# A nanobody on the strands and loop of a MaoC-like domain

This site on the MaoC like domain-containing protein from Maricaulis posed a problem of mixed chemistry. Its strands carried acidic and basic side chains beside methionines and an isoleucine, and an adjoining loop combined a leucine with polar residues. A binder had to cover the greasy parts without stranding a charged group away from water or a partner.

Target sequence: MNRTASLERSFSQADFDAFAHVSGDNNPIHVDPEFAARTRFGQTVAHGALLCAVLRGLVEELVPGGRQIRQATQYSAPSPVDQRLRFDAEMVAENGSVARIRLQVMRLSDMVITCSGETEVEA

Starting nanobody (VHH): DVQLVESGGGLVQAGGSLGLSCAASGTDNSFNMMGWYRQAPGKQREMVATSTNTGYIEYADSAKGRFTISRDNAKNTVYLQMNSLKPEDTAVYYCNYLSRGFGREAENYWGQGTQVTVSS

Here is the predicted structure of the unmutated complex.
């Protein structure tokens, strides 16, 4: 079964603030626009964990009720506030009951990959 | 291989309108972005307008309010309606097709360009 799941969305500053609140990750790069403006990022950026949470929703779509065995992600560029992102998950292999799924997040304004990785899920 | 066929360029008086079209062939159903770039003599190529096959659209500041990009996904064709043209819009207009597969380099294709000349 070579299936994909995807969605497009942006995050507002309120979304970042809410995630910071529930996660406890209040690093100013995520929640303080004036601080972020002084960094090389220029804007507040998404927590890596927030991106992974959205990607996990896609993994659940591909393998409902599956148990995640492992996940590895890399963050190659920032995902700034209010920028439209595309989230993708693709099942690339099945070996017995274990599915290997590739993960990707891309900024739509310049098609730069901001997050990439893979996960293994047991059905 | 993706091939791009542009049409609609020409000579128009200031204040006039032109419509450009670009048909892509050899494409698949992958996520992609099509758009229009332009290059005036002695200047760098610049983005004018882009549209993804999912409906996300961007315009350059110079195009906002005067130009409209639209897209027919069934025909893999992008259109640029240019109104209120000014002499500074004179340039070669290039169609661009950009797709990105999982874990792969972006595939980037350019048309040969169509001349738009706006006379006073």

Residues are numbered sequentially along each chain, not by an antibody scheme. All structures and binding effects described here were computed, and none has been tested by experiment. Each step was made on the baseline, the best design up to that point, and compared with it.

## The strand face and CDR1

Step 1 combined Tyr56Val + Phe102Tyr. The binder's Tyr56, in CDR2, had rested against target Arg84 and Leu108, while its Phe102, in CDR3, lay across target Asp88, Ala89, Glu90, Arg102, Leu103 and Gln104. The pair was predicted to be severely damaging, and the starting design remained the baseline. No reliable pose emerged. Either the loss of the ring at 56 or the added hydroxyl at 102 could have been responsible.

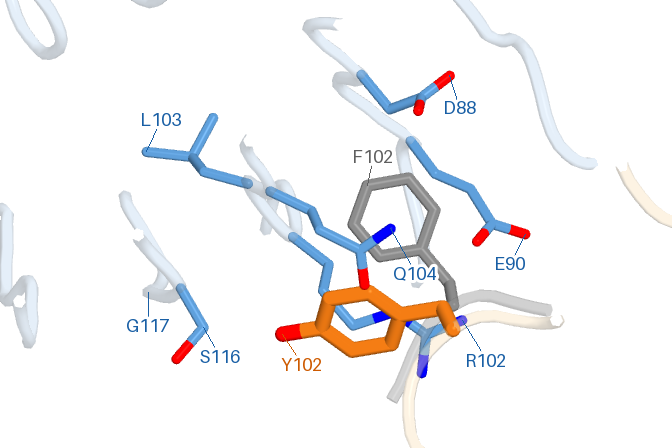
Phe102Tyr, with the old side chain in gray, the new one in orange and target residues in blue, including Asp88, Glu90, Arg102 and Gln104. Dashes in these pictures mark polar contacts in a single prediction; the text goes by what most predictions agree on, which may be fewer bonds.

Step 2 made Phe102Trp alone, replacing the ring on that stretch of strands. The modelled interaction got stronger, and this design became the baseline. Tryptophan covered the same target residues and added a hydrogen bond to Glu90. An indole plausibly suited this surface because it can lie on the nonpolar stems of charged side chains while offering its NH to a carboxylate.

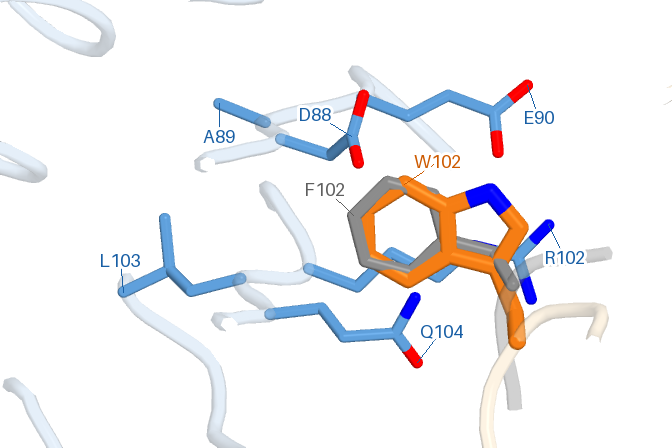
Phe102Trp beside target Asp88, Ala89, Glu90, Arg102, Leu103 and Gln104.

Step 3 introduced Phe31Val in CDR1, where phenylalanine had touched target Arg86, Met106, Leu108 and Met111. The variant outperformed the baseline in silico and replaced it. Valine kept Arg86 and both methionines but no longer reached Leu108, and a hydrogen bond from the backbone of binder Gly103 to target Gln104 disappeared. These losses did not explain the gain, though a smaller hydrophobic group may have fitted more easily.

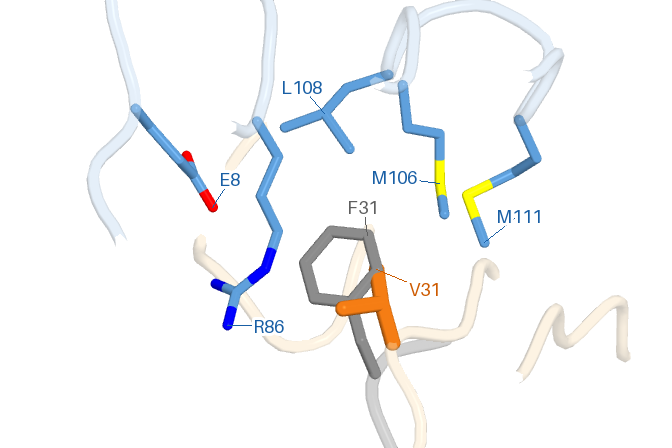
Phe31Val with target Glu8, Arg86, Met106, Leu108 and Met111.

In step 4, Met33Lys changed a CDR1 residue that had leaned on target Met111. It was predicted to be advantageous and was carried forward. Lysine retained that contact and formed a hydrogen bond to the backbone of target Ser109, while binder Arg100 also settled against Met111. A hydrocarbon stem with a polar tip seemed a reasonable match for the boundary between a methionine and an exposed loop.

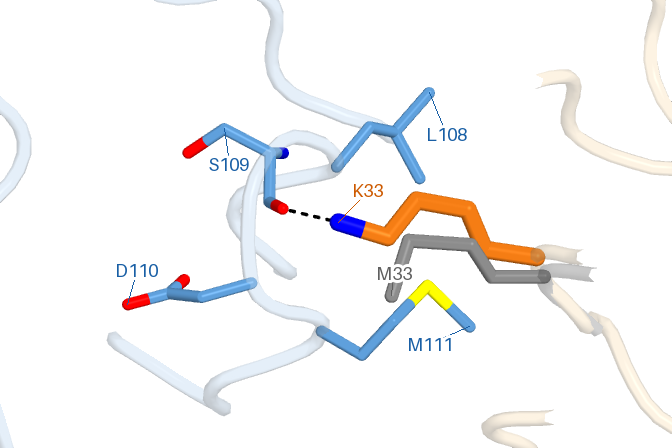
Met33Lys near target Leu108, Ser109, Asp110 and Met111.

## CDR2 and its CDR3 partners

Step 5 paired Thr54His + Arg100Ile. In CDR2, Thr54 had been hydrogen-bonded to target Glu8. In CDR3, Arg100 had stretched over target Met106, Met111 and Ile113 and made a hydrogen bond to the Met111 backbone. This design was predicted to bind far worse and was set aside. It could not be placed on the target with confidence. Isoleucine has no side-chain donor and histidine is much bulkier than threonine, so either substitution could have disrupted a polar contact.

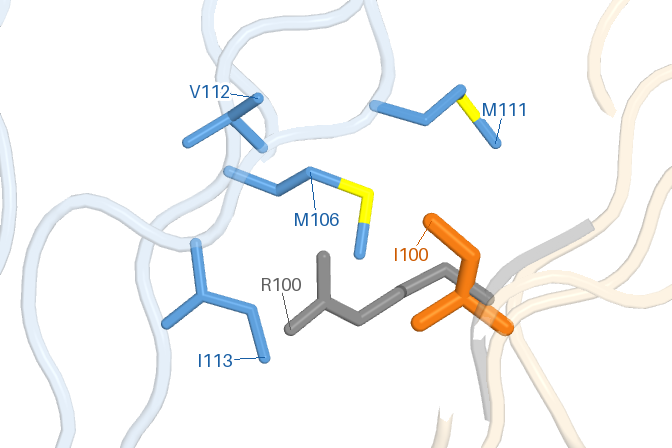
Arg100Ile with target Met106, Met111, Val112 and Ile113.

Step 6 tried Glu58Asp + Arg100Leu, changing the same arginine along with a CDR2 glutamate that lay against target Ser109. The result was computed to be highly unfavorable, leaving the baseline unchanged. Again the pose was uncertain. Removing arginine was a common thread with the previous step, but the shorter acid at 58 could also have contributed.

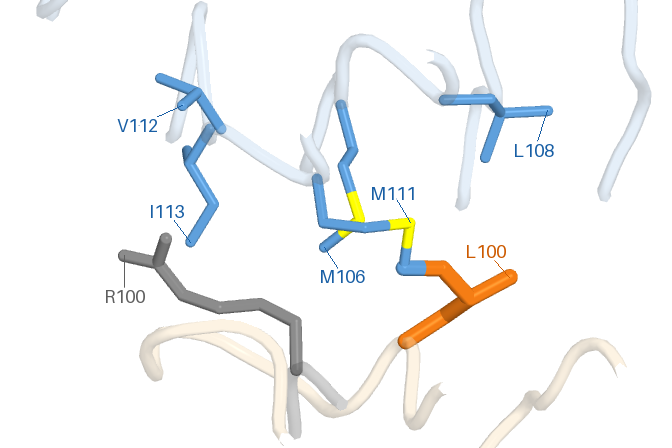
Arg100Leu with target Met106, Leu108, Met111, Val112 and Ile113.

Step 7 combined Thr54Ser + Trp102Phe. Binder Thr54 still bonded to target Glu8, and Trp102 touched target Asp88, Arg102, Leu103 and Gln104, although its hydrogen bond to Glu90 was absent from this baseline. The variant was predicted to bind better, and both substitutions were kept.

Serine preserved the bond to Glu8, and phenylalanine covered the tryptophan's contacts as well as Glu90. Elsewhere, binder Thr52 met target Leu108, binder Leu98 met target Asp110, and the Gly103 backbone bond to Gln104 returned, while binder Lys33 slipped off Met111. A small readjustment across the interface may have produced the gain. Neither substitution could be credited alone, so the step did not establish that phenylalanine was preferable to tryptophan.

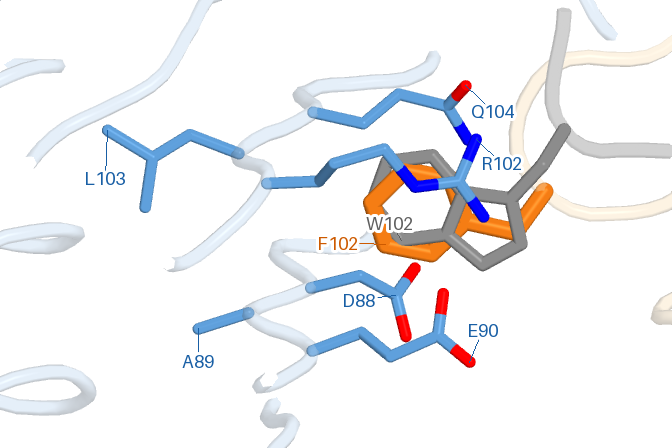
Trp102Phe against target Asp88, Ala89, Glu90, Arg102, Leu103 and Gln104.

Step 8 reversed a charge with Glu58Arg, at a binder position that by then only grazed target Ser109. The modelled interaction became much weaker, and the substitution was dropped. Arginine found no lasting partner. The binder lost the hydrogen bonds from Lys33 to Ser109 and from Ser54 to Glu8, along with the contact between Thr52 and Leu108. Its Val31 picked up target Leu108 and its Tyr56 picked up Ser109. The longer, positive side chain apparently disturbed how its neighbours sat, even though the original residue had made little direct contact.

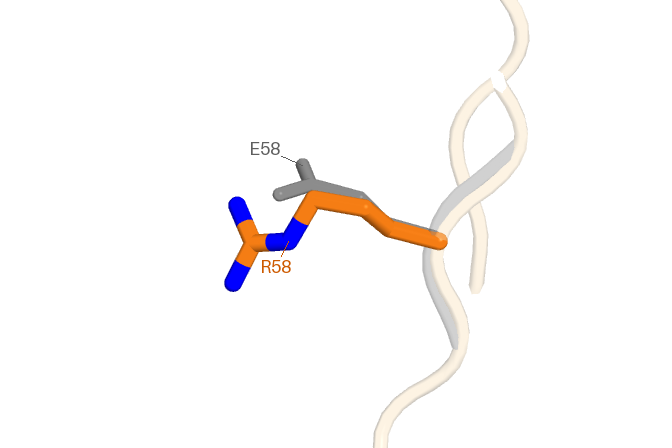
Glu58Arg, with the old binder overlaid on the new pose and no target residue near enough to be drawn.

## The CDR3 ring and CDR1 side chains

Step 9, Phe102Gly, removed the binder ring that covered target Asp88, Glu90, Arg102, Leu103 and Gln104. It underperformed by a wide margin in silico and was not retained. Glycine made no stable contact, and the binder also lost the Gly103 bond to Gln104 and the Thr52 contact with Leu108. The ring probably both supplied buried surface and held CDR3 in place, whereas glycine would leave the loop more flexible.

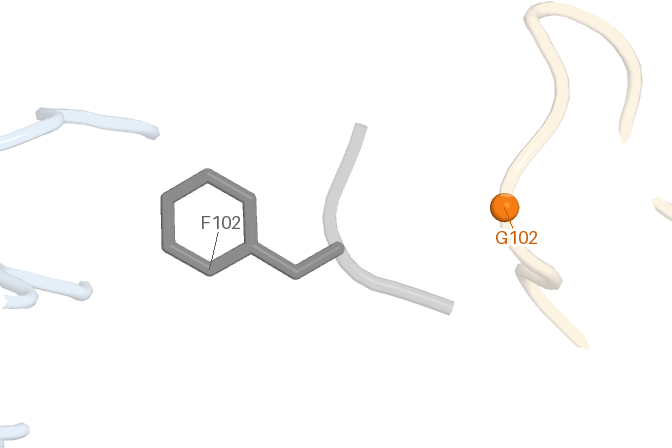
Phe102Gly, shown with the previous binder superimposed on the new pose and no target residue within drawing range.

Step 10 tested Lys33Ser, shortening the binder side chain that bonded to the backbone of target Ser109. It was predicted to be tolerated, with essentially no change, and the baseline kept lysine. Serine merely brushed target Met111, and binder Thr52 left Leu108. The bond to Ser109 therefore looked dispensable in this setting. The earlier gain may have owed as much to replacing methionine with something polar as to that particular bond.

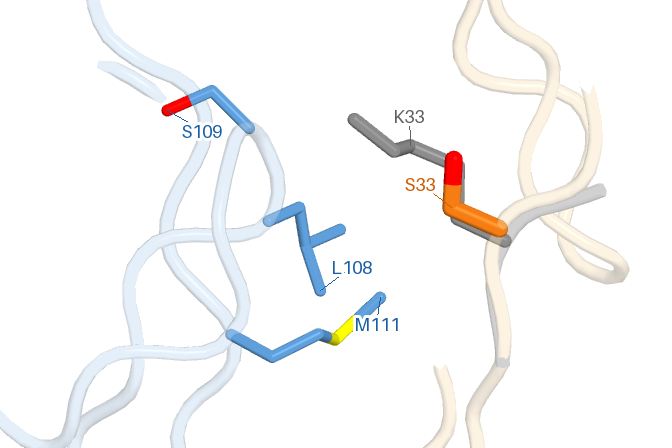
Lys33Ser beside target Leu108, Ser109 and Met111.

Step 11 brought together Val31Leu + Phe102Asp. Binder Val31 had been touching target Met106 and Met111, and Phe102 had occupied the strand face from Asp88 to Gln104. The combination was computed to be strongly unfavorable and went no further. Leucine contacted Arg86 and Met111, while aspartate only skimmed target Arg102. Binder Lys33 regained Met111, but Thr52, Leu98 and Gly103 lost their target contacts. A small acid near target Asp88 and Glu90 was a likely cause, since it gave up the ring and risked repulsion, although leucine's share was unresolved.

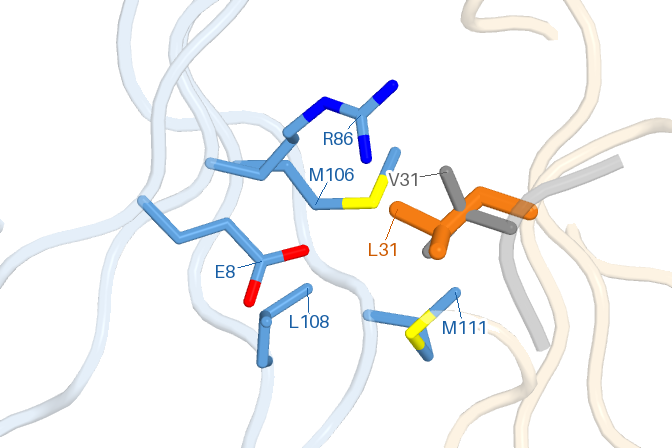
Val31Leu with target Glu8, Arg86, Met106, Leu108 and Met111.

## The methionine patch and Leu108

Step 12 made Arg100Leu + Phe102Trp, altering both the binder arginine over target Met106, Met111 and Ile113 and the ring on the neighbouring strand face. Predicted binding was far worse, so the baseline stood. Tryptophan recovered the contacts seen in step 2, including the bond to Glu90. Leucine touched Met106 and Ile113 but lost both the packing and the backbone bond at Met111. Binder Lys33 returned to Met111, and Leu98 left Asp110. Because tryptophan had been favorable earlier, the missing arginine was the likelier cause.

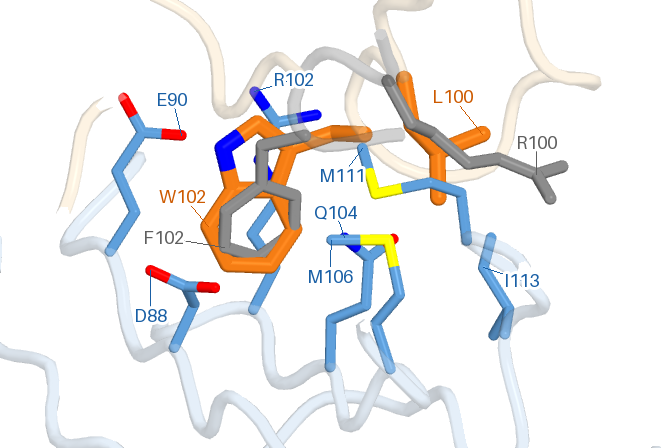
Arg100Leu + Phe102Trp with target Asp88, Glu90, Arg102, Gln104, Met106, Met111 and Ile113.

In step 13, Thr52Phe enlarged a CDR2 residue that rested on target Leu108. The substitution was predicted to be very damaging and was discarded. Phenylalanine still touched Leu108, but the binder shifted and its Tyr56 lost contact with that leucine. There was probably too little room for the ring in the existing arrangement.

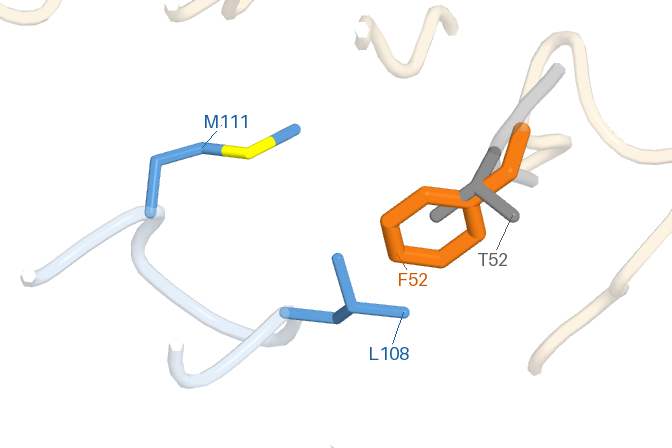
Thr52Phe next to target Leu108 and Met111.

Step 14 joined Tyr56Asn + Arg100Leu, replacing the binder ring on target Arg84 and Leu108 and the arginine on the methionine patch. This variant fell far short of the baseline in silico and was not adopted. With no dependable pose, its contacts could not be read. Both positions had been altered in other unfavorable pairs, so the cost could not be divided between them.

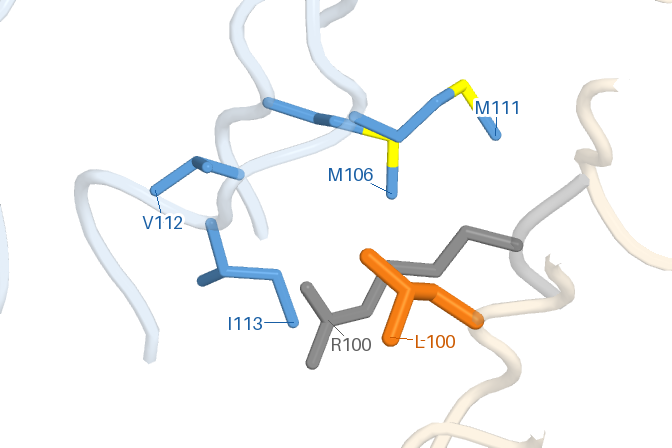
Arg100Leu among target Met106, Met111, Val112 and Ile113.

Step 15 made Arg100Tyr alone, at the binder residue that spanned target Met106, Met111 and Ile113 and bonded to the Met111 backbone. The modelled interaction weakened sharply, and arginine stayed. Tyrosine touched only Met106. Binder Val31, Leu98 and Gly103 lost contacts with Met106, Asp110 and Gln104 respectively, although Lys33 regained Met111. A rigid ring apparently could not copy arginine's ability to lie along the patch and still reach the backbone.

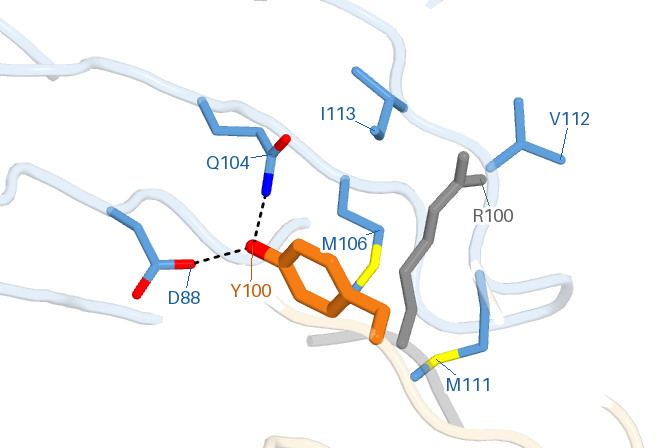
Arg100Tyr with target Asp88, Gln104, Met106, Met111, Val112 and Ile113.

## The whole interface

The best design was the baseline from step 7, carrying Phe31Val + Met33Lys + Thr54Ser, with position 102 back at its original phenylalanine. It was predicted to bind far better than the starting nanobody, and its interface was modelled with confidence.

Final sequence: DVQLVESGGGLVQAGGSLGLSCAASGTDNSVNKMGWYRQAPGKQREMVATSTNSGYIEYADSAKGRFTISRDNAKNTVYLQMNSLKPEDTAVYYCNYLSRGFGREAENYWGQGTQVTVSS

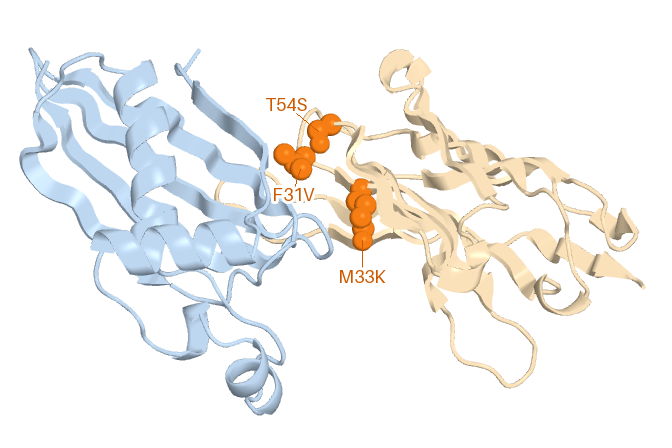
The final complex, with the target in pale blue, the binder in pale orange and the side chains that differ from the start as orange spheres.

The predictions favored a binder built around two CDR3 side chains. Position 100 called for arginine, lying across target Met106, Met111 and Ile113 and bonding to the Met111 backbone. Position 102 called for an aromatic ring, phenylalanine or tryptophan, over target Asp88, Glu90, Arg102, Leu103 and Gln104.

Around these, the models preferred a compact valine at binder position 31 against the methionines and accepted either lysine or serine at 33. The best design had a small hydroxyl side chain at 54 facing target Glu8, and Thr52 and Tyr56 against target Leu108, though positions 54 and 56 were never changed alone. The predictions argued against a bulky ring at 52, arginine at 58, a small or acidic residue at 102, and trading Arg100 for a hydrophobic or aromatic side chain simply because the patch beneath it is greasy.